Researcher: What stands out on this target is a phenylalanine in a loop, a greasy aromatic ring offered to whatever docks there. What are we working with?

Modeller: The target is a GAF domain-containing protein from Betaproteobacteria, and the binder is an 88-residue minibinder. Both the structures and the binding effects discussed here are computed, not measured, and may prove wrong.

Target sequence: MNGILARHETELAHLTDQQYKFINEAVLALLHTTSESKMKLLRDVVQNSLSTFSLPDQEAVFLSRIIRDISAEEAQFLLANFSYQRIWLSELEPGDKKVPTLAVKPASSEGQTVLGLLTLGLVASAEPTFDDLGLLKFTPMAAKLIVLLRNPDT

Starting binder sequence: LDINFDSAQVYFVPGPNGKDFFVVLWPDLPDLFFVFHDIEASDDGEIDAIPNINVDEEDEEEAEENKDEYKEKLKEKMKKAYKKAKSQ

In silico complex, binder last:
Amino acid sequence: MNGILARHETELAHLTDQQYKFINEAVLALLHTTSESKMKLLRDVVQNSLSTFSLPDQEAVFLSRIIRDISAEEAQFLLANFSYQRIWLSELEPGDKKVPTLAVKPASSEGQTVLGLLTLGLVASAEPTFDDLGLLKFTPMAAKLIVLLRNPDT
Amino acid sequence: LDINFDSAQVYFVPGPNGKDFFVVLWPDLPDLFFVFHDIEASDDGEIDAIPNINVDEEDEEEAEENKDEYKEKLKEKMKKAYKKAKSQ
Repeated sequence: MNGILARHETELAHLTDQQYKFINEAVLALLHTTSESKMKLLRDVVQNSLSTFSLPDQEAVFLSRIIRDISAEEAQFLLANFSYQRIWLSELEPGDKKVPTLAVKPASSEGQTVLGLLTLGLVASAEPTFDDLGLLKFTPMAAKLIVLLRNPDT
Repeated sequence: LDINFDSAQVYFVPGPNGKDFFVVLWPDLPDLFFVFHDIEASDDGEIDAIPNINVDEEDEEEAEENKDEYKEKLKEKMKKAYKKAKSQ
């Protein structure tokens, strides 16, 4: 981790206080995790925060909590599936949806992952008006996290 | 919706299985984002076509009026984001 921070010394000098705090929280989360998969994700978050991302201060505070709590499985699901406009979390078949929709059974491991993302505020109810109660979407905060999670060339 | 694409921030996201996509964000509009997938780029990063944006039913008339202008602005930003990602 010190090697990454040393390579980015100039970028560190130009950060706002909240951006600096976000990066420090990501580094602390990296030091406290024993998950190799989460370590890799957090390394990418730190690098992207330093090199490519202008994050408003209020959003940096919200993302700090998410980075601390998100699992590698949840982050990997997000990266793999963010191109779907909807998630159908139901035992029922989704029927003919007009937009790209990922069907997920609640009892599956992916169902538990989606519930974790919902708890983190990365997934929320789409505007269901009738019998589409299991219809979900990714939130704007998920879009911002995806930019931080993207795999820069290593 | 009166969306200002001049202030849009565009990011290229490499996806698993070659399913890359673009994310479009606005710093001043924290609840708005778009995702564009299945965008074909030439070897030079030129983007030929962008799907229409259907945000809400009330915005279709306004989107038609500004159709070519916003798409050309998006293409330029996507090209820049793609080239930046490939240079890293």

The ring is the target's Phe82. The binder's Phe21, Phe33 and Val35, on neighbouring strands, pack against it. Next to it lies a target helix with Ala143, Lys144, Ile146 and Val147, which runs into a loop holding Arg150 and Asp153. The binder's first strand covers that end with Tyr11 and Val13.

Researcher: Start on that first strand. What does lysine in place of Pro14 do?

Modeller: It is predicted to strengthen binding, so it joins the parent sequence. The contacts explain little of this. Pro14 only grazes the target's Asn151, and Lys14 does the same. The one visible gain is nearby, where the binder's Tyr11 now also packs against Arg150.

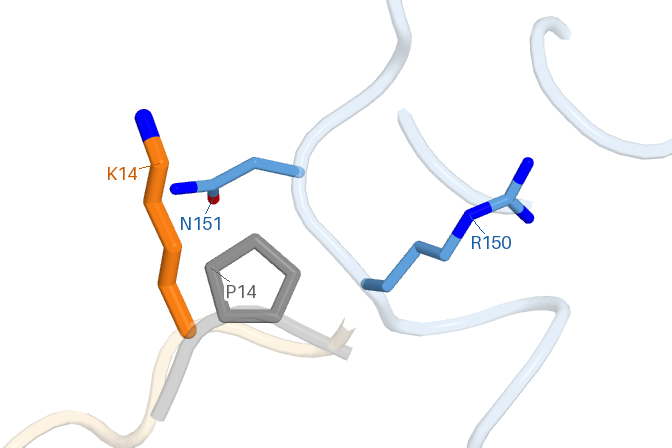
Lysine in place of Pro14, with the old side chain in gray, the new one in orange and the target's Arg150 and Asn151 in blue. Each close-up shows one of several predicted models, with close polar atoms joined by dashes; the text goes by what most predictions agree on, which may be fewer bonds.

Researcher: Next, a double variant: asparagine in place of Gln9 on strand 1, and phenylalanine in place of Val35 on strand 3, facing Phe82. Does the parent sequence change?

Modeller: No. The pair is expected to reduce affinity greatly. Phe35 still packs on Phe82 and adds Ser83 and Gln85, while Asn9 just brushes Ser54. Yet the binder's Val23 loses its own contact with Phe82. Perhaps the larger ring crowds its neighbours, but the two substitutions are not separated here.

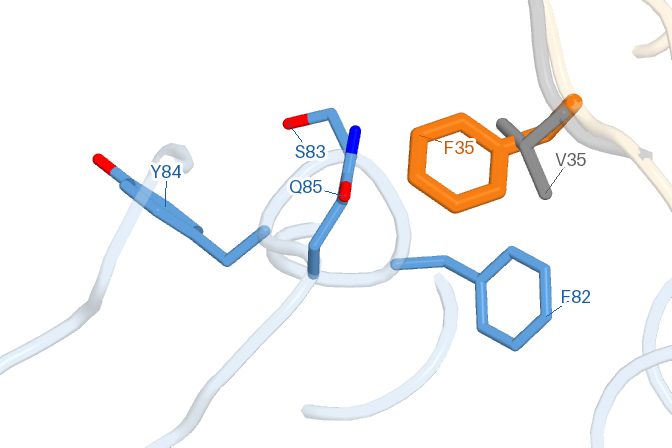
Phenylalanine in place of Val35, shown with the target's Phe82, Ser83, Tyr84 and Gln85.

Researcher: Tyr11 packs on the target's Val147 and Arg150. What about arginine in place of Tyr11?

Modeller: It is far inferior by the score, and the parent sequence keeps its tyrosine. The model cannot place this variant with confidence, so there are no new contacts to read. One likely reason is charge: arginine puts a second positive group beside Arg150 and gives up the aromatic ring that covers Val147.

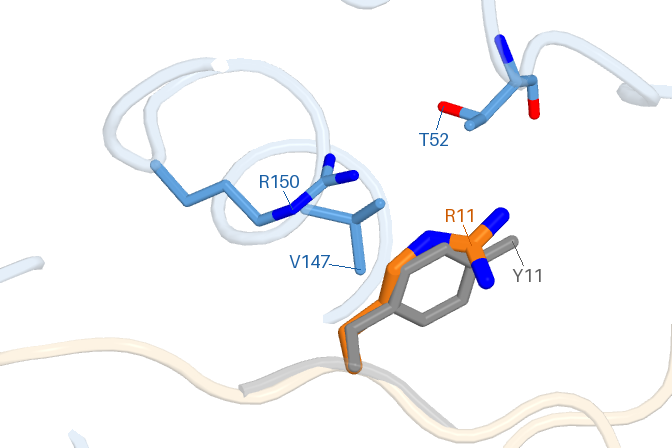
Arginine in place of Tyr11, laid onto the earlier design's pose, with the target's Thr52, Val147 and Arg150.

Researcher: On strand 2, Leu25 lies against the target's Lys144. Does isoleucine in place of Leu25 matter?

Modeller: Predicted binding is essentially unchanged, and the parent sequence stays as it is. Ile25 packs on Lys144 just as Leu25 does. The two side chains are equally greasy and the same size, which probably explains the tie.

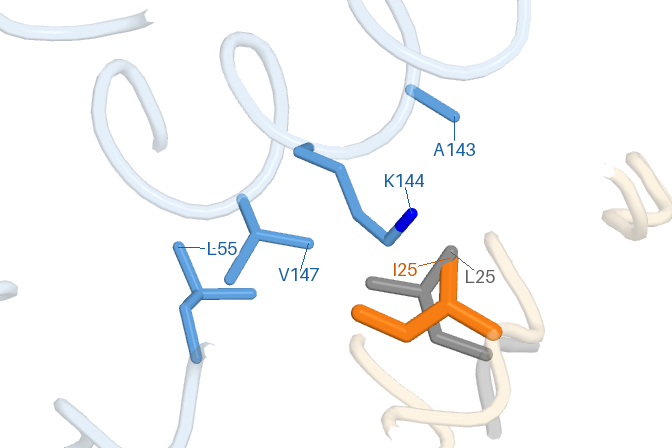
Isoleucine in place of Leu25, with the target's Leu55, Ala143, Lys144 and Val147.

Researcher: Now Phe21, which packs on Phe82 and Ile146. The variant has aspartate in place of Phe21, along with tyrosine in place of Asp31, a loop residue that lightly touches the target's Pro140.

Modeller: This one is predicted to diminish binding severely, and it is not carried forward. The complex is no longer modelled reliably. A small, charged aspartate is a poor match for two greasy target residues, which may be the main problem, though the change at Asp31 could contribute.

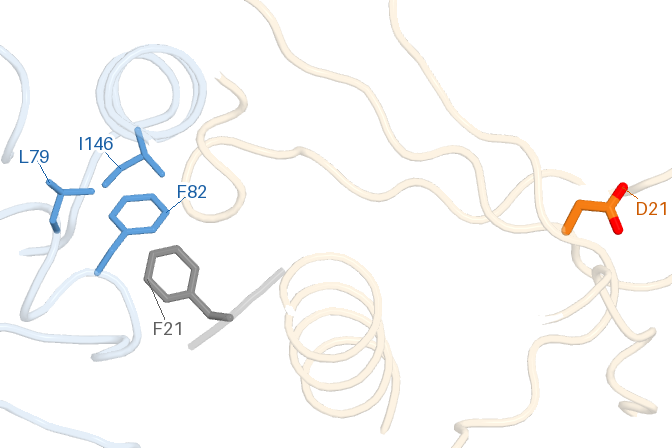
Aspartate in place of Phe21, laid onto the earlier design's pose, with the target's Leu79, Phe82 and Ile146.

Researcher: At the far end of the chain, Gln88 packs on the target's Thr154. How does tyrosine in place of Gln88 fare?

Modeller: The modelled interaction gets weaker, though not drastically, and glutamine stays in the parent sequence. Tyr88 packs on the same threonine, so the contacts don't account for the loss.

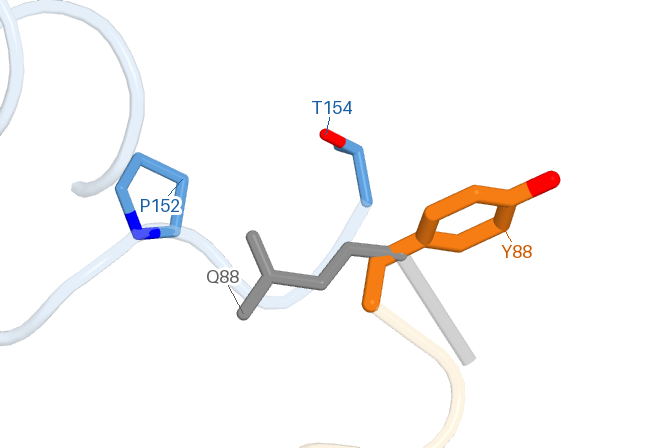
Tyrosine in place of Gln88, with the target's Pro152 and Thr154.

Researcher: Close by, on the binder's helix 1, Lys84 forms a salt bridge with the target's Asp153, and Ala85 skims the same residue. What if arginine replaces Lys84 and glycine replaces Ala85?

Modeller: The score barely moves, and the parent sequence is retained. Arg84 keeps both the packing and the salt bridge, and Gly85 still skims Asp153. Either positive side chain seems able to answer the aspartate's negative charge.

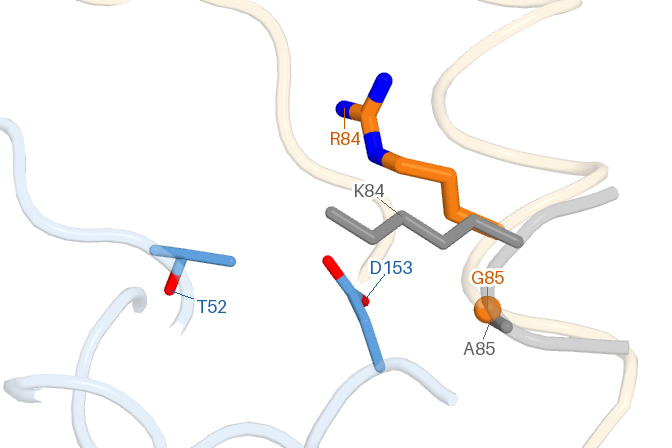
Arginine in place of Lys84 and glycine in place of Ala85, with the target's Thr52 and Asp153.

Researcher: Back to strand 1, where Val13 packs on Ile146 and Arg150. Threonine is close to valine in size, so what does threonine in place of Val13 do?

Modeller: Binding is predicted to weaken sharply, and valine stays. No trustworthy placement comes out of the model. Since the sizes are so similar, the likelier culprit is polarity: threonine brings a hydroxyl to a spot beside the greasy Ile146.

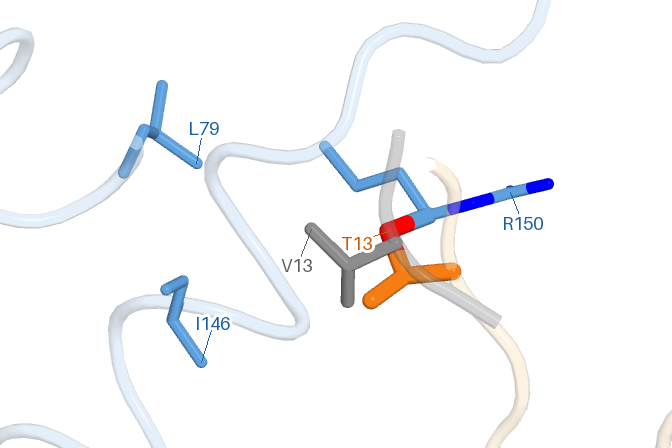
Threonine in place of Val13, with the target's Leu79, Ile146 and Arg150.

Researcher: Pro30 sits in a loop, and its backbone hydrogen-bonds to the target's Lys144. What follows from tyrosine in place of Pro30?

Modeller: A large predicted loss of affinity, so the parent sequence is untouched. Tyr30 packs on the target's Pro56 and Glu59, but the backbone hydrogen bond to Lys144 disappears. The bulky ring may shift the loop, and the new packing evidently doesn't compensate in the model.

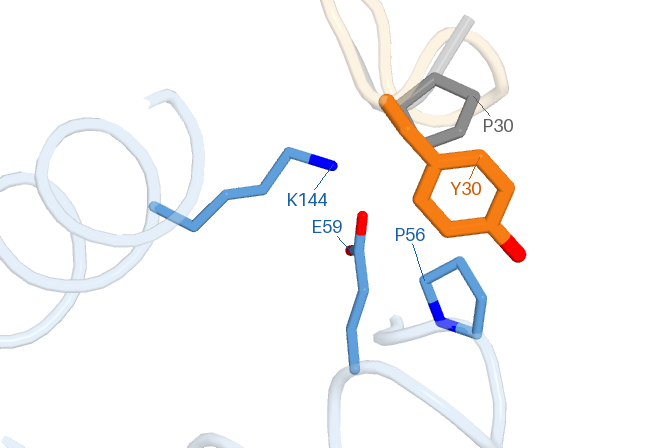
Tyrosine in place of Pro30, with the target's Pro56, Glu59 and Lys144.

Researcher: Consider isoleucine in place of Leu25 again, this time together with glutamate in place of Asp2, a loop residue with no steady contact to the target.

Modeller: Together they are expected to enhance affinity, and both enter the parent sequence. The reason is unclear. Glu2 makes no steady contact either, and Ile25 now only lightly touches Ala143, Lys144 and Val147. Isoleucine alone made almost no difference, so the gain may come from Glu2 or from the combination, but Glu2 is never modelled by itself.

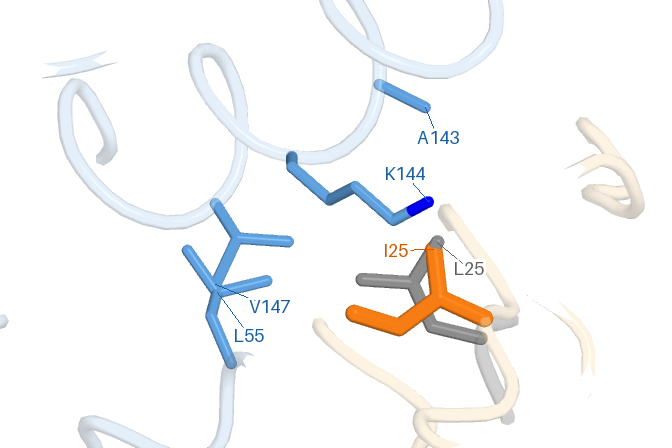
Isoleucine in place of Leu25, with the target's Leu55, Ala143, Lys144 and Val147.

Researcher: With that new parent, take methionine in place of Val13 and methionine in place of Asp31.

Modeller: The pair is much inferior by the score and is dropped. Its position on the target can't be modelled with any certainty. Methionine is greasy like valine but longer, so it may not fit between Ile146 and Arg150. The change at Asp31 muddies that reading.

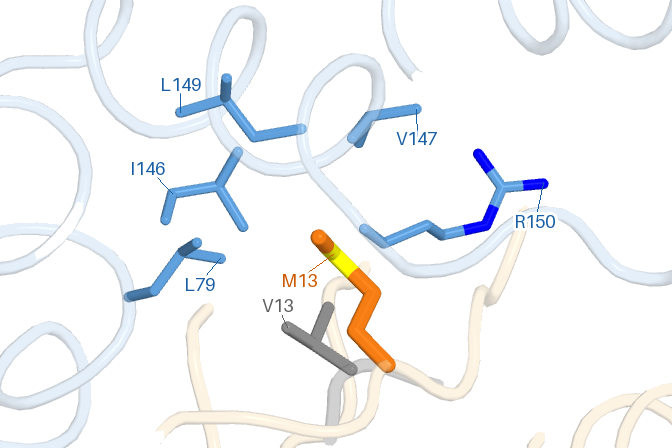
Methionine in place of Val13, laid onto the earlier design's pose, with the target's Leu79, Ile146, Val147, Leu149 and Arg150.

Researcher: Pro16, also on strand 1, packs on the target's Leu79 and Ala80. How about glutamate in place of Pro16, with glycine in place of Asp31?

Modeller: The modelled interaction becomes far weaker, and neither substitution is kept. Here too the model fails to settle on a dependable arrangement. A charged glutamate facing leucine and alanine is a plausible cause, but Gly31 can't be ruled out.

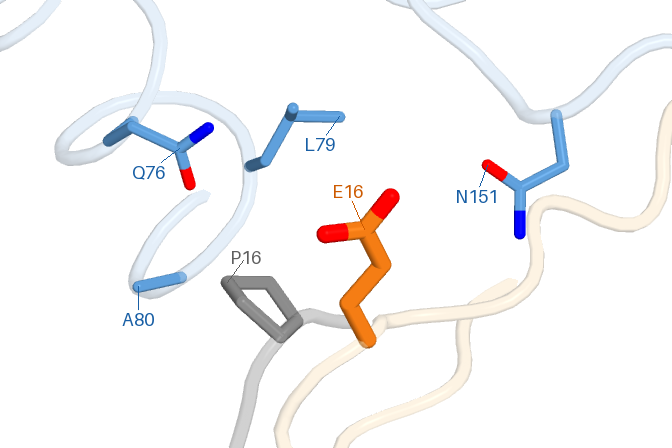
Glutamate in place of Pro16, laid onto the earlier design's pose, with the target's Gln76, Leu79, Ala80 and Asn151.

Researcher: On strand 3, His37 packs on Ser83, right beside Phe82. What does arginine in place of His37 do?

Modeller: It is predicted to cut binding heavily, so histidine remains. The variant has no reliable modelled pose, and so no contacts to compare. Arginine is longer and carries a full positive charge, which may suit the spot beside this small serine poorly.

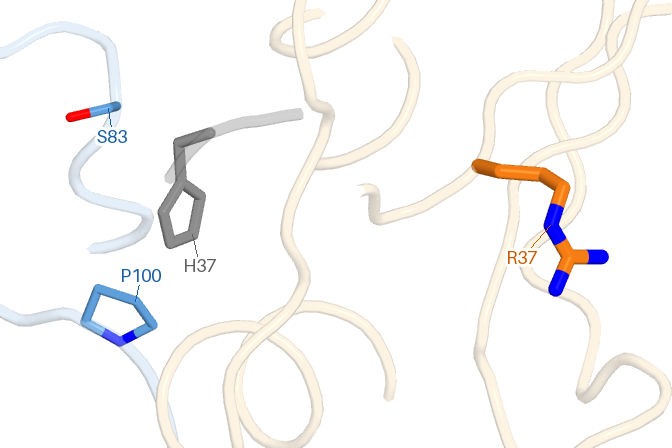
Arginine in place of His37, laid onto the earlier design's pose, with the target's Ser83 and Pro100.

Researcher: Now two strand 1 positions together: glutamate in place of Gln9, which has no steady contact, and histidine in place of Tyr11.

Modeller: This variant is superior by the score and becomes the parent sequence. Glu9 hydrogen-bonds to the target's Ser54. His11 still packs on Val147 and now hydrogen-bonds to Arg150. Val23 trades Phe82 for Ala143 and Ile146, while Lys19 loses a hydrogen bond to Tyr84. The two new polar contacts probably help, but their shares can't be separated.

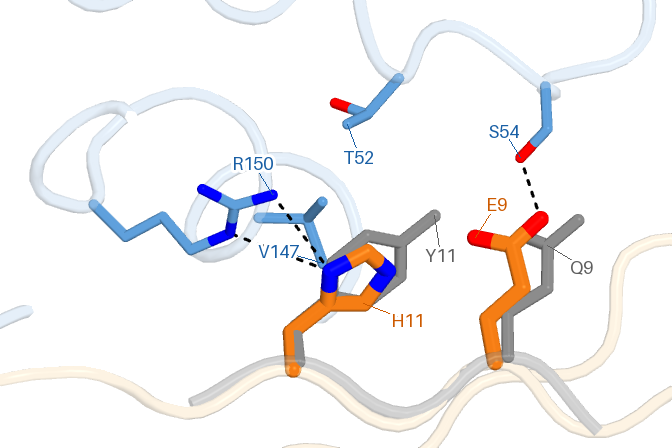
Histidine in place of Tyr11 and glutamate in place of Gln9, with the target's Thr52, Ser54, Val147 and Arg150.

Researcher: And isoleucine in place of Val13, with glutamine in place of His37?

Modeller: Affinity is expected to drop steeply, and the parent sequence stands. Ile13 keeps Arg150 but loses Ile146, while Gln37 still packs on Ser83. Elsewhere, His11 loses its hydrogen bond to Arg150, and the binder's Glu60 loses its salt bridge with Arg86. Isoleucine's extra bulk may disturb the strand, though glutamine could share the blame.

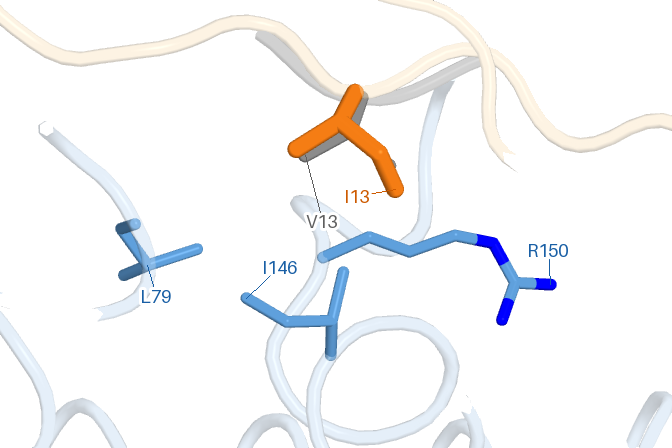
Isoleucine in place of Val13, with the target's Leu79, Ile146 and Arg150.

Researcher: So which sequence comes out on top?

Modeller: The parent sequence as it now stands, with Glu2, Glu9, His11, Lys14 and Ile25. It is predicted to bind far more strongly than the starting design.

Final binder sequence: LEINFDSAEVHFVKGPNGKDFFVVIWPDLPDLFFVFHDIEASDDGEIDAIPNINVDEEDEEEAEENKDEYKEKLKEKMKKAYKKAKSQ

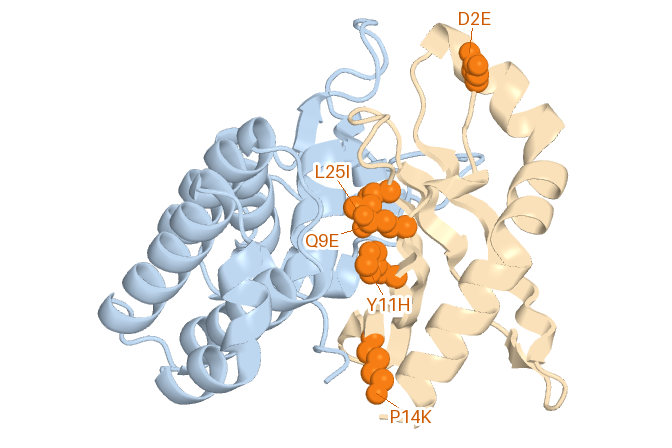
The whole final complex, with the target in pale blue, the binder in pale orange and the side chains that differ from the start as orange spheres.

Researcher: What does this target want from a binder, then?

Modeller: The predictions favor a greasy centre with polar contacts around it. At the centre, Phe21 and Phe33 cover Phe82, with Val35 beside them. Phe21 and Val35 are best left alone, although each was changed only alongside another residue, and Phe33 was never tested. Position 25 accepts leucine or isoleucine.

Val13 looks the least forgiving. Threonine alone is predicted to be very harmful, and methionine and isoleucine fare no better in their pairs, so a small, purely greasy side chain seems to be needed. Pro16 probably belongs against Leu79 and Ala80, and Pro30 keeps its backbone bond to Lys144.

Around the edge, chemistry should answer the target's own. Near Arg150, position 11 favors an aromatic side chain, with histidine adding a hydrogen bond, and arginine is to be avoided. Glutamate at position 9 can reach Ser54. Lysine or arginine at position 84 pairs with Asp153, and Glu60 pairs with Arg86. His37 is worth keeping beside Ser83, and Gln88 is preferred to tyrosine.

Researcher: And what should a designer avoid?

Modeller: Charge pressed against the greasy patch, extra bulk where the fit is already close, and positive charge next to Arg150. Contacts also aren't the whole story: Lys14 and the pair containing Glu2 are predicted to help without an obvious new contact of their own.